Editing a minibinder against a bacterial inosine/xanthosine triphosphatase

The target is a probable inosine/xanthosine triphosphatase from bacteria.

Target sequence: MITIVVGSTNPVKIKAVRRAFEQYFKTVKVSGKETESDVSCQPKSSAESFTGALNRAKSALLLQNADFGVGIEGGIEQHKFGVFTCGWVVIVDRKDTVGVGTSARMLVPEKIWLEIKKKKTELGAVLERITGEKNIKRKGGMFGLFTKNKVTREDAYFQGVVFALAKFINTQYYQDDLKLIGQTSQV

Starting binder: SEEEVKEQVIRLLKWLAELIRSIAKAAKNKSFNKEELKQWKRTLKQIKSVIKSIMEEHPKSKNVKELKKIMEMAKRAERELEELEKKLQ

Modelled complex:
Amino acid sequence: MITIVVGSTNPVKIKAVRRAFEQYFKTVKVSGKETESDVSCQPKSSAESFTGALNRAKSALLLQNADFGVGIEGGIEQHKFGVFTCGWVVIVDRKDTVGVGTSARMLVPEKIWLEIKKKKTELGAVLERITGEKNIKRKGGMFGLFTKNKVTREDAYFQGVVFALAKFINTQYYQDDLKLIGQTSQV
Amino acid sequence: SEEEVKEQVIRLLKWLAELIRSIAKAAKNKSFNKEELKQWKRTLKQIKSVIKSIMEEHPKSKNVKELKKIMEMAKRAERELEELEKKLQ
């Protein structure tokens, strides 16, 4: 039996992690452990989203005995051609191997991005206000809402977890990556 | 168990040491920005929170002394970051 602790109690994240690990392991036990919340900031860069996910994964595995710790952060990525929402996933095992994956990106409407910047609020809060839908973070999220559930937040996180697992199921191809993943650097 | 807490101490120390080394390398090379400082501060805050949670869950562990030492290391690293932040001004 493989044990996984997710650095969140959010049921969407827990379900996505369970789905992904079940693709590769017959028997899994997935639990959530709330890590210290980021009370102020919507992650607005890949570096911020990655750091949040990494810290949640490490904290969860430190606080609860398991084979894997998993962190998931939803965030914003800014490009010249648009602003995108994306989920970042980090998996850490007890050997300090770090796997990283992301969801596909979806373009954020400019109006919504401007509200996030102007009011310094998170994406979920803006969506709830504009659409009238409640509990978006615990449902389909922006992915589900804006795709009419063709791709939900759970689906996006599932994809990110599967990609993060790639390192653990293909260790022979990733043996030298520890220096890049374990370091904070600018290009 | 005491073995569990001992392992937690070892993993915490490794995490903090890697972070301190990254900060020191960036400071020596003068190769960091405000975003990196923000993420280092966030990571140190998380480490301190985890140390507190372990001490609260295991208040009578013989490893509490070592956890307090790791907490002091984290606090010193935070003071170092404050000094680095002044240099970006």
């Amino acid at each position: 039996m493989i044990t996984i602790v997710v650095g969140s109690t959010n049921p969407v994240k827990i379900k996505a992690v369970r789905r992904a690990f079940e693709q590769y392991f017959k028997t899994v036990k997935v639990s959530g452990k709330e890590t210290e919340s980021d009370v102020s900031c919507q992650p607005k860069s890949s570096a911020e989203s990655f750091t949040g996910a990494l810290n949640r994964a490490k904290s969860a595995l430190l606080l609860q005995n398991a084979d894997f710790g998993v962190g998931i952060e939803g965030g914003i990525e800014q490009h010249k051609f648009g602003v995108f929402t994306c989920g970042w996933v980090v998996i850490v095992d007890r050997k300090d191997t770090v796997g990283v994956g992301t969801s596909a990106r979806m373009l954020v409407p400019e109006k919504i991005w401007l509200e996030i910047k102007k009011k310094k609020t998170e994406l979920g809060a803006v969506l709830e206000r504009i659409t009238g839908e409640k509990n978006i973070k615990r449902k389909g999220g922006m992915f589900g809402l804006f795709t009419k559930n063709k791709v939900t937040r759970e689906d996006a996180y599932f994809q990110g977890v599967v990609f993060a697992l790639a390192k653990f199921i293909n260790t022979q191809y990733y043996q030298d990556d520890l220096k890049l993943i374990g370091q904070t650097s600018q290009v | 168990s005491e073995e569990e807490v001992k392992e937690q101490v070892i993993r915490l120390l490794k995490w903090l040491a890697e972070l301190i080394r990254s900060i020191a390398k960036a400071a020596k090379n003068k190769s960091f920005n405000k975003e990196e400082l923000k993420q280092w501060k966030r990571t140190l805050k998380q480490i301190k929170s985890v140390i507190k949670s372990i001490m609260e869950e295991h208040p009578k562990s013989k490893n509490v002394k070592e956890l307090k030492k790791i907490m002091e290391m984290a606090k010193r690293a935070e003071r170092e970051l404050e000094e680095l932040e002044k240099k970006l001004q």

Every structure and outcome here comes from computation rather than measurement.

1. The first mutant is K14->R/Q39->K/Q46->Y. In the starting binder, K14 forms a salt bridge with target D96, Q39 rests against target E48 and T51, and Q46 hydrogen-bonds to target S59. As far as predicted binding goes, the combination is strongly detrimental. The mutant has no reliable placement on the target, so contacts cannot single out a cause.

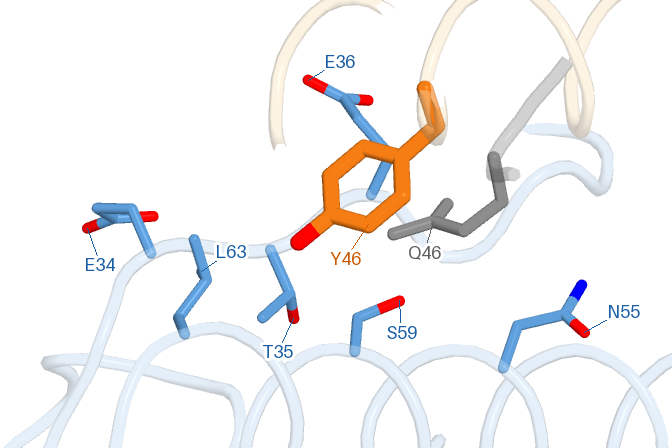
Q46->Y near target E36, N55, S59 and L63, with the old side chain gray, the new one orange and target residues blue. In every panel, a dashed line is a polar contact in that particular model; the text follows the consensus of the predictions, so the two can differ.

2. Q8->V/L12->V/K38->M changes Q8, which hydrogen-bonds to the backbone of target L62, L12, which lies against that leucine, and K38, which pairs with target E48. The edits may leave the binder about as potent in predicted binding as the running best, still the starting design. V12 keeps its packing, V8 and M38 only graze their partners, and binder S49 loses a hydrogen bond to target E36. These polar links seem dispensable here, but the edits are not kept.

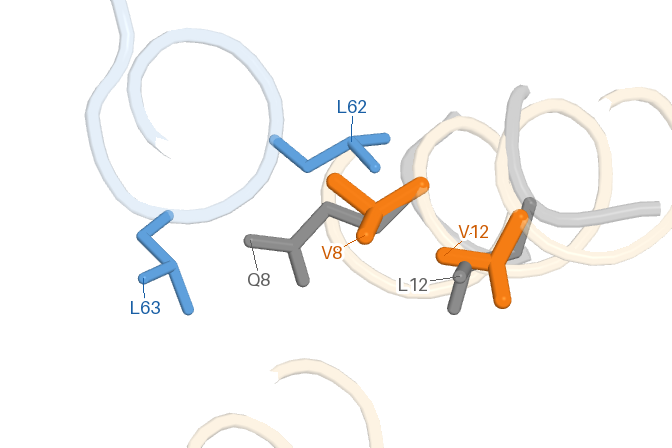
Q8->V/L12->V beside target L62 and L63.

3. In R11->I/L12->M/E18->D, the original R11 lies along target R94, hydrogen-bonds to its backbone and pairs with target D96. Binder L12 touches target L62, and E18 forms a salt bridge with target K58. The set appears to impair modelled binding severely. No dependable complex emerges, so the loss of charge pairing is only a possible explanation.

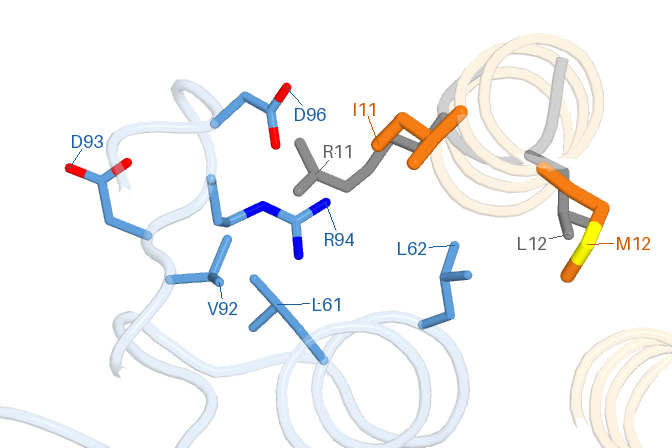
R11->I/L12->M near target L61, L62, R94 and D96.

4. R11->F alone replaces the arginine that engages target R94 and D96. For binding, this edit is predicted to be detrimental. The ring settles against target K58 and L62, and binder Q8 also gains packing with that leucine. In this background, the nonpolar contact apparently does not repay the lost hydrogen bond and salt bridge.

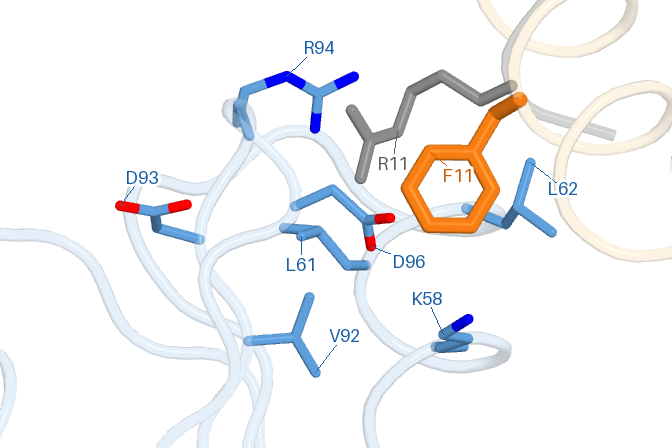
R11->F among target K58, L61, L62, R94 and D96.

5. L12->I/Q39->K/R42->H alters the contacts of L12 with target L62 and of Q39 with target E48 and T51. It also removes R42, which bonds to the backbone of target E48 and pairs with target E73. The prediction is a binder far less potent than the running best, with no trustworthy bound arrangement. Q39->K also occurs in the first mutant, which makes it a suspect, although it is never tested alone.

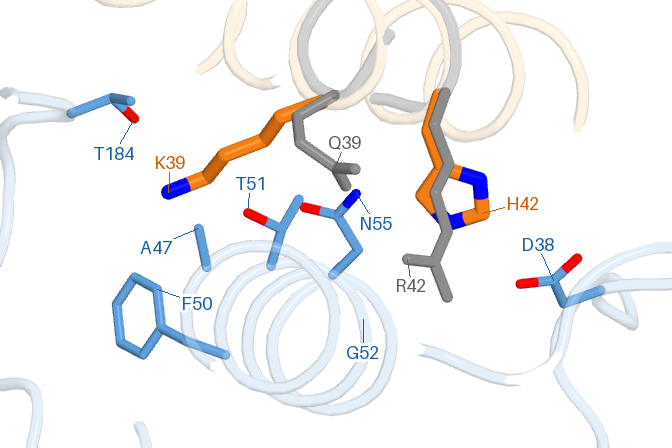
R42->H/Q39->K laid onto the earlier design's pose, near target D38, A47, T51 and N55.

6. K25->Q changes a first-helix lysine with no lasting target contact. It appears to have essentially no effect on computed binding. The glutamine finds no partner either, as suits a position outside the interface.

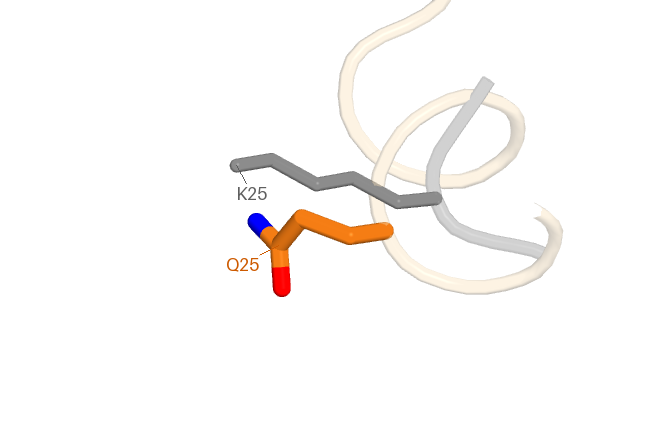
K25->Q, with no target residue near enough to draw.

7. R42->Y puts a ring in place of the arginine linked to target E48 and E73. As far as binding goes, the edit is predicted to be neutral. Y42 only brushes target E36, G52, N55 and E73, while binder Q39 gains a hydrogen bond to target T51 and Q46 leans on target N55. These gains may offset the lost bonds. The starting design remains the running best.

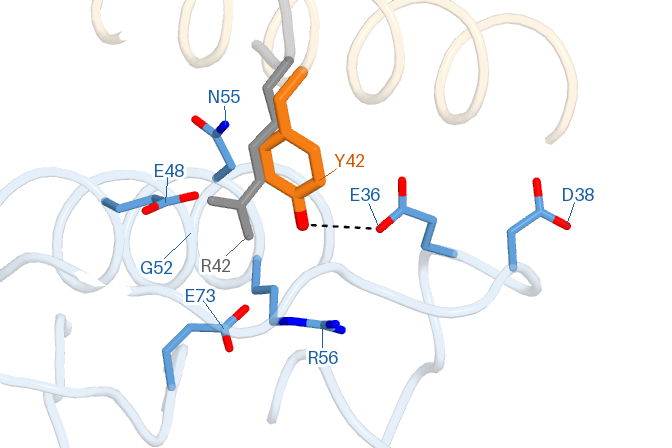
R42->Y near target E36, E48, G52, N55 and E73.

8. R11->F/E18->D/Q46->S changes the residues that engage target R94 and D96, target K58, and target S59, respectively. By prediction, it may render the binder more potent, and it becomes the running best. F11 nestles among target K58, L61, L62 and D96, S46 meets target N55, and Q8 gains packing with target L62. D18 loses its salt bridge and sits near the like charge of target D96. Since R11->F alone fares worse, the benefit seems to need one or both accompanying edits, perhaps because shorter side chains let the helices settle differently.

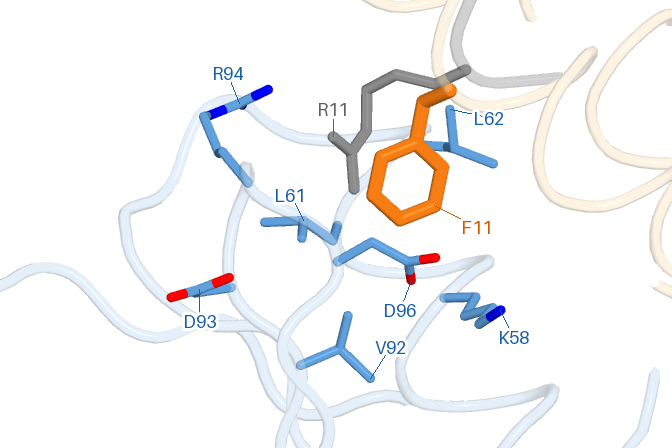
R11->F surrounded by target K58, L61, L62, V92 and D96.

9. E4->G/T43->I/K45->L replaces E4, hydrogen-bonded to target N65, T43, hydrogen-bonded to target N55, and K45, which has no stable partner. The set appears to impair predicted binding and is dropped. I43 now touches target T51, while G4 and L45 make no lasting contact. The lost hydrogen bonds may matter, even though binder S46 gains one to target N55, and glycine can also loosen a helix.

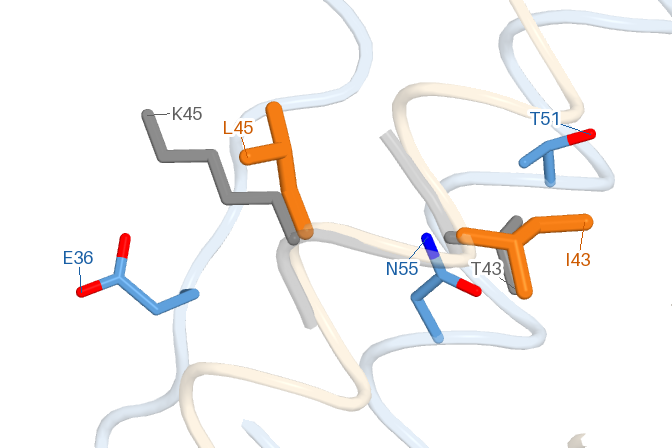
T43->I/K45->L near target E36, T51 and N55.

10. E7->F replaces a glutamate that, in the running best, only skims target R94. In terms of modelled binding, the edit is beneficial, and it is carried forward. F7 lies against target R94, while binder E4 gains a salt bridge to that arginine and packing with target N65. An aromatic face suits arginine's flat, charged end and may hold it within reach of E4.

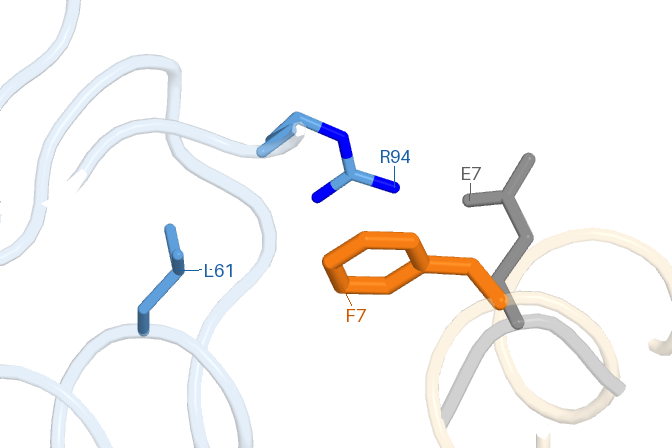
E7->F beside target L61 and R94.

11. R42->A trims the arginine that hydrogen-bonds to the backbone of target E48. The binder is expected to remain about equally potent, and the running best is unchanged. A42 fits against target D38 and V39, and that aspartate gains packing from binder K45 and hydrogen bonds from S46. Binder T43 loses its packing with target N55, so the exchange probably evens out.

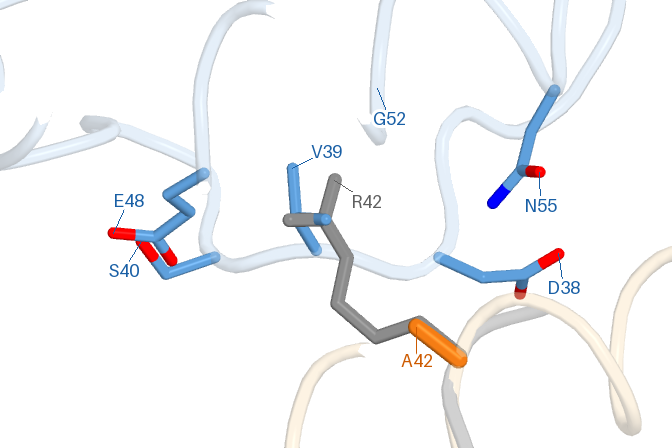
R42->A near target D38, V39, E48 and N55.

12. F32->M/K45->Y/S49->K changes F32, a loop residue without a steady partner, along with K45, which grazes target E36, and S49, which rests on it. The set appears to leave predicted binding unchanged and is not adopted. Y45 hydrogen-bonds to target D38 and touches target V39, K49 pairs with the same aspartate, and M32 stays unengaged. The contacts do not explain why these additions bring no gain.

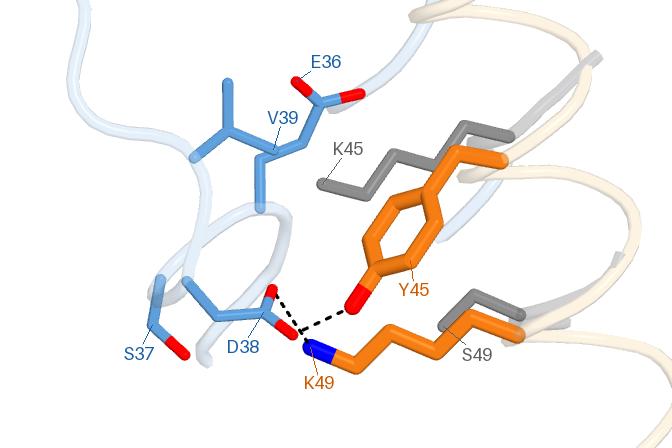
K45->Y/S49->K beside target E36, S37, D38 and V39.

13. In E35->D/E36->I/K38->R, binder E35 starts near the like charge of target E48, binder K38 pairs with that glutamate, and binder E36 has no stable contact. As far as computed binding goes, the set is neutral and is left behind. D35 and R38 preserve the repulsion and the salt bridge, and I36 stays free, which probably explains the tie.

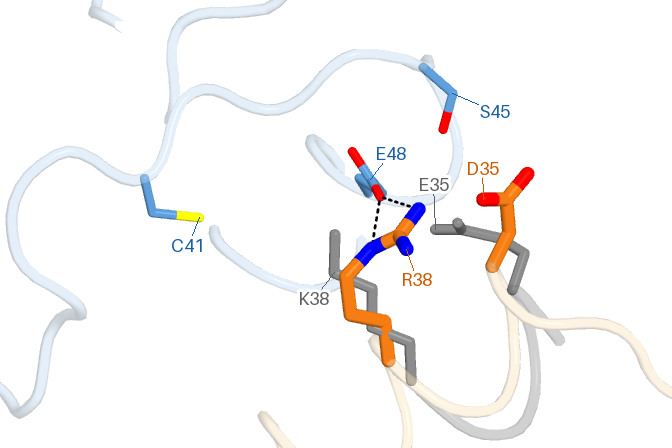
K38->R/E35->D near target C41, S45 and E48.

14. K34->G removes a second-helix side chain with no regular target partner. It may leave predicted binding as potent as that of the running best, which stays in place. G34 makes no steady contact either, and any cost to the helix does not show.

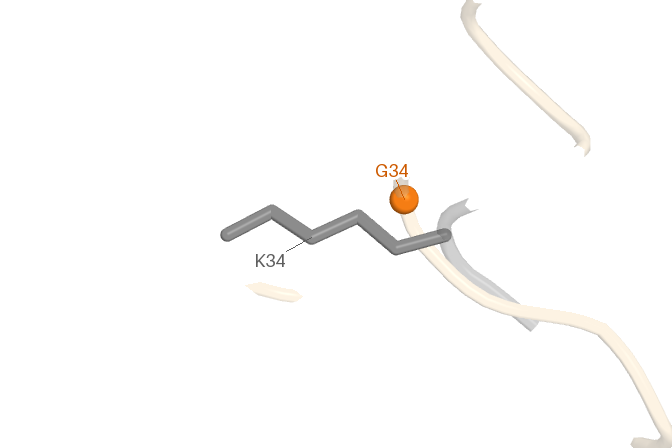
K34->G, with no target residue within drawing distance.

15. E4->Q/W15->F/E36->S alters E4, which engages target N65 and R94, W15, which spans target N55, K58 and L62, and the unengaged binder E36. The combination appears to impair modelled binding greatly, leaving no credible docked structure. A smaller ring at position 15 and the missing charge at position 4 are plausible causes, but neither is isolated.

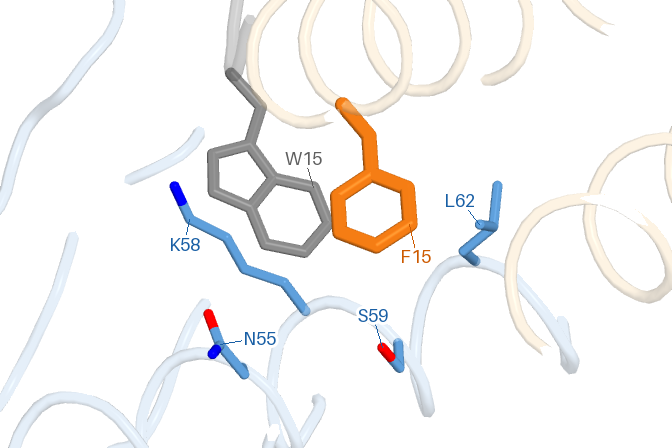
W15->F beside target N55, K58, S59 and L62.

16. Q39->L/R42->A/S49->R changes Q39, lying on target E48 and T51, R42, bonded to the backbone of target E48, and S49, resting on target E36. For predicted binding the set is beneficial, and it becomes the running best. L39 covers target A47, E48 and T51, while R49 keeps the contact with target E36 and adds a salt bridge to target D38. The contact changes of mutant 11 recur around A42. Because R42->A alone is neutral, the gain probably requires the leucine's nonpolar packing, the new charge pair, or both.

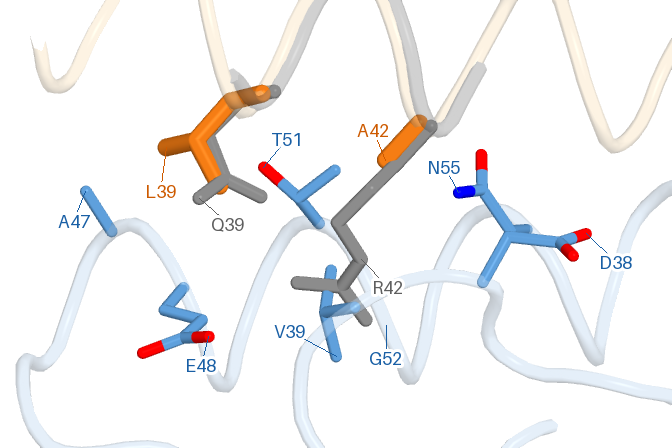
Q39->L/R42->A near target D38, V39, A47, E48 and T51.

17. L39->M/S46->R/R49->H replaces L39, on target A47, E48 and T51, S46, hydrogen-bonded to target D38 and N55, and R49, which engages target E36 and D38. The edits are predicted to render the binder less potent and are not kept. M39 trades target A47 for V39, and R46 reaches target E36 and pairs with target D38, but H49 loses steady contact. Binder A42 and K45 lose packing with target V39 and D38, respectively, suggesting that the bulky arginine crowds this loop.

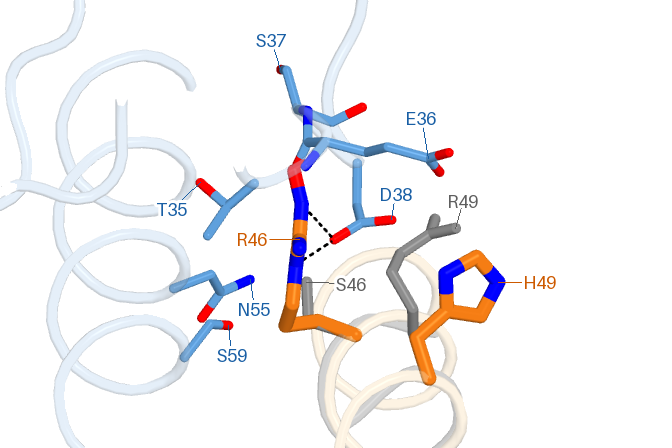
S46->R/R49->H near target E36, D38, N55 and S59.

The overall best is mutant 16, which carries E7->F/R11->F/E18->D/Q39->L/R42->A/Q46->S/S49->R. Its interface is confidently modelled, and its predicted binding is far better than that of the start.

Final binder: SEEEVKFQVIFLLKWLADLIRSIAKAAKNKSFNKEELKLWKATLKSIKRVIKSIMEEHPKSKNVKELKKIMEMAKRAERELEELEKKLQ

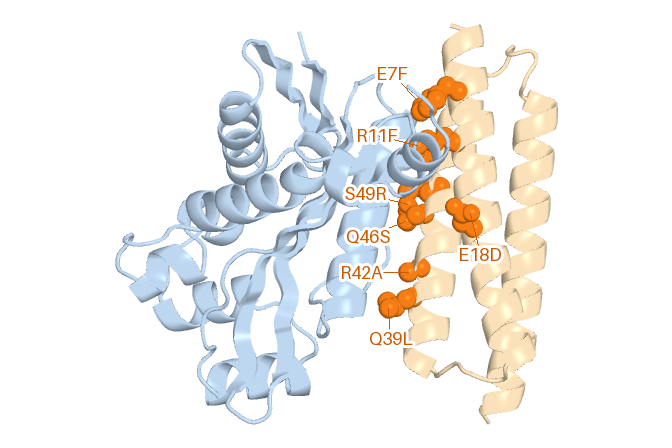
The final complex, with the target pale blue, the binder pale orange and side chains that differ from the start as orange spheres.

On the binder's first helix, the predictions favor aromatic side chains: F7 against target R94, F11 among target K58, L61, L62 and V92, and W15 across target N55, K58 and L62. Only F7 shows its benefit as a single edit, and F11 is favored only in the company of D18 and S46. Binder E4 and K14 add salt bridges to target R94 and D96, while nonpolar L12 and, from the second helix, V50 also cover target L62.

Elsewhere on the second helix, the predictions favor a combination of nonpolar L39 near target T51, small A42 and S46 beside target D38, hydrogen-bonding T43 at target N55, and positive R49 reaching the target's acidic loop. They argue for caution with bulky residues at position 46, lysine at 39, a smaller ring at 15 and removal of the acid at 4, although each is seen only alongside other edits. Edits at the noncontacting positions 25 and 34 offer no predicted gain.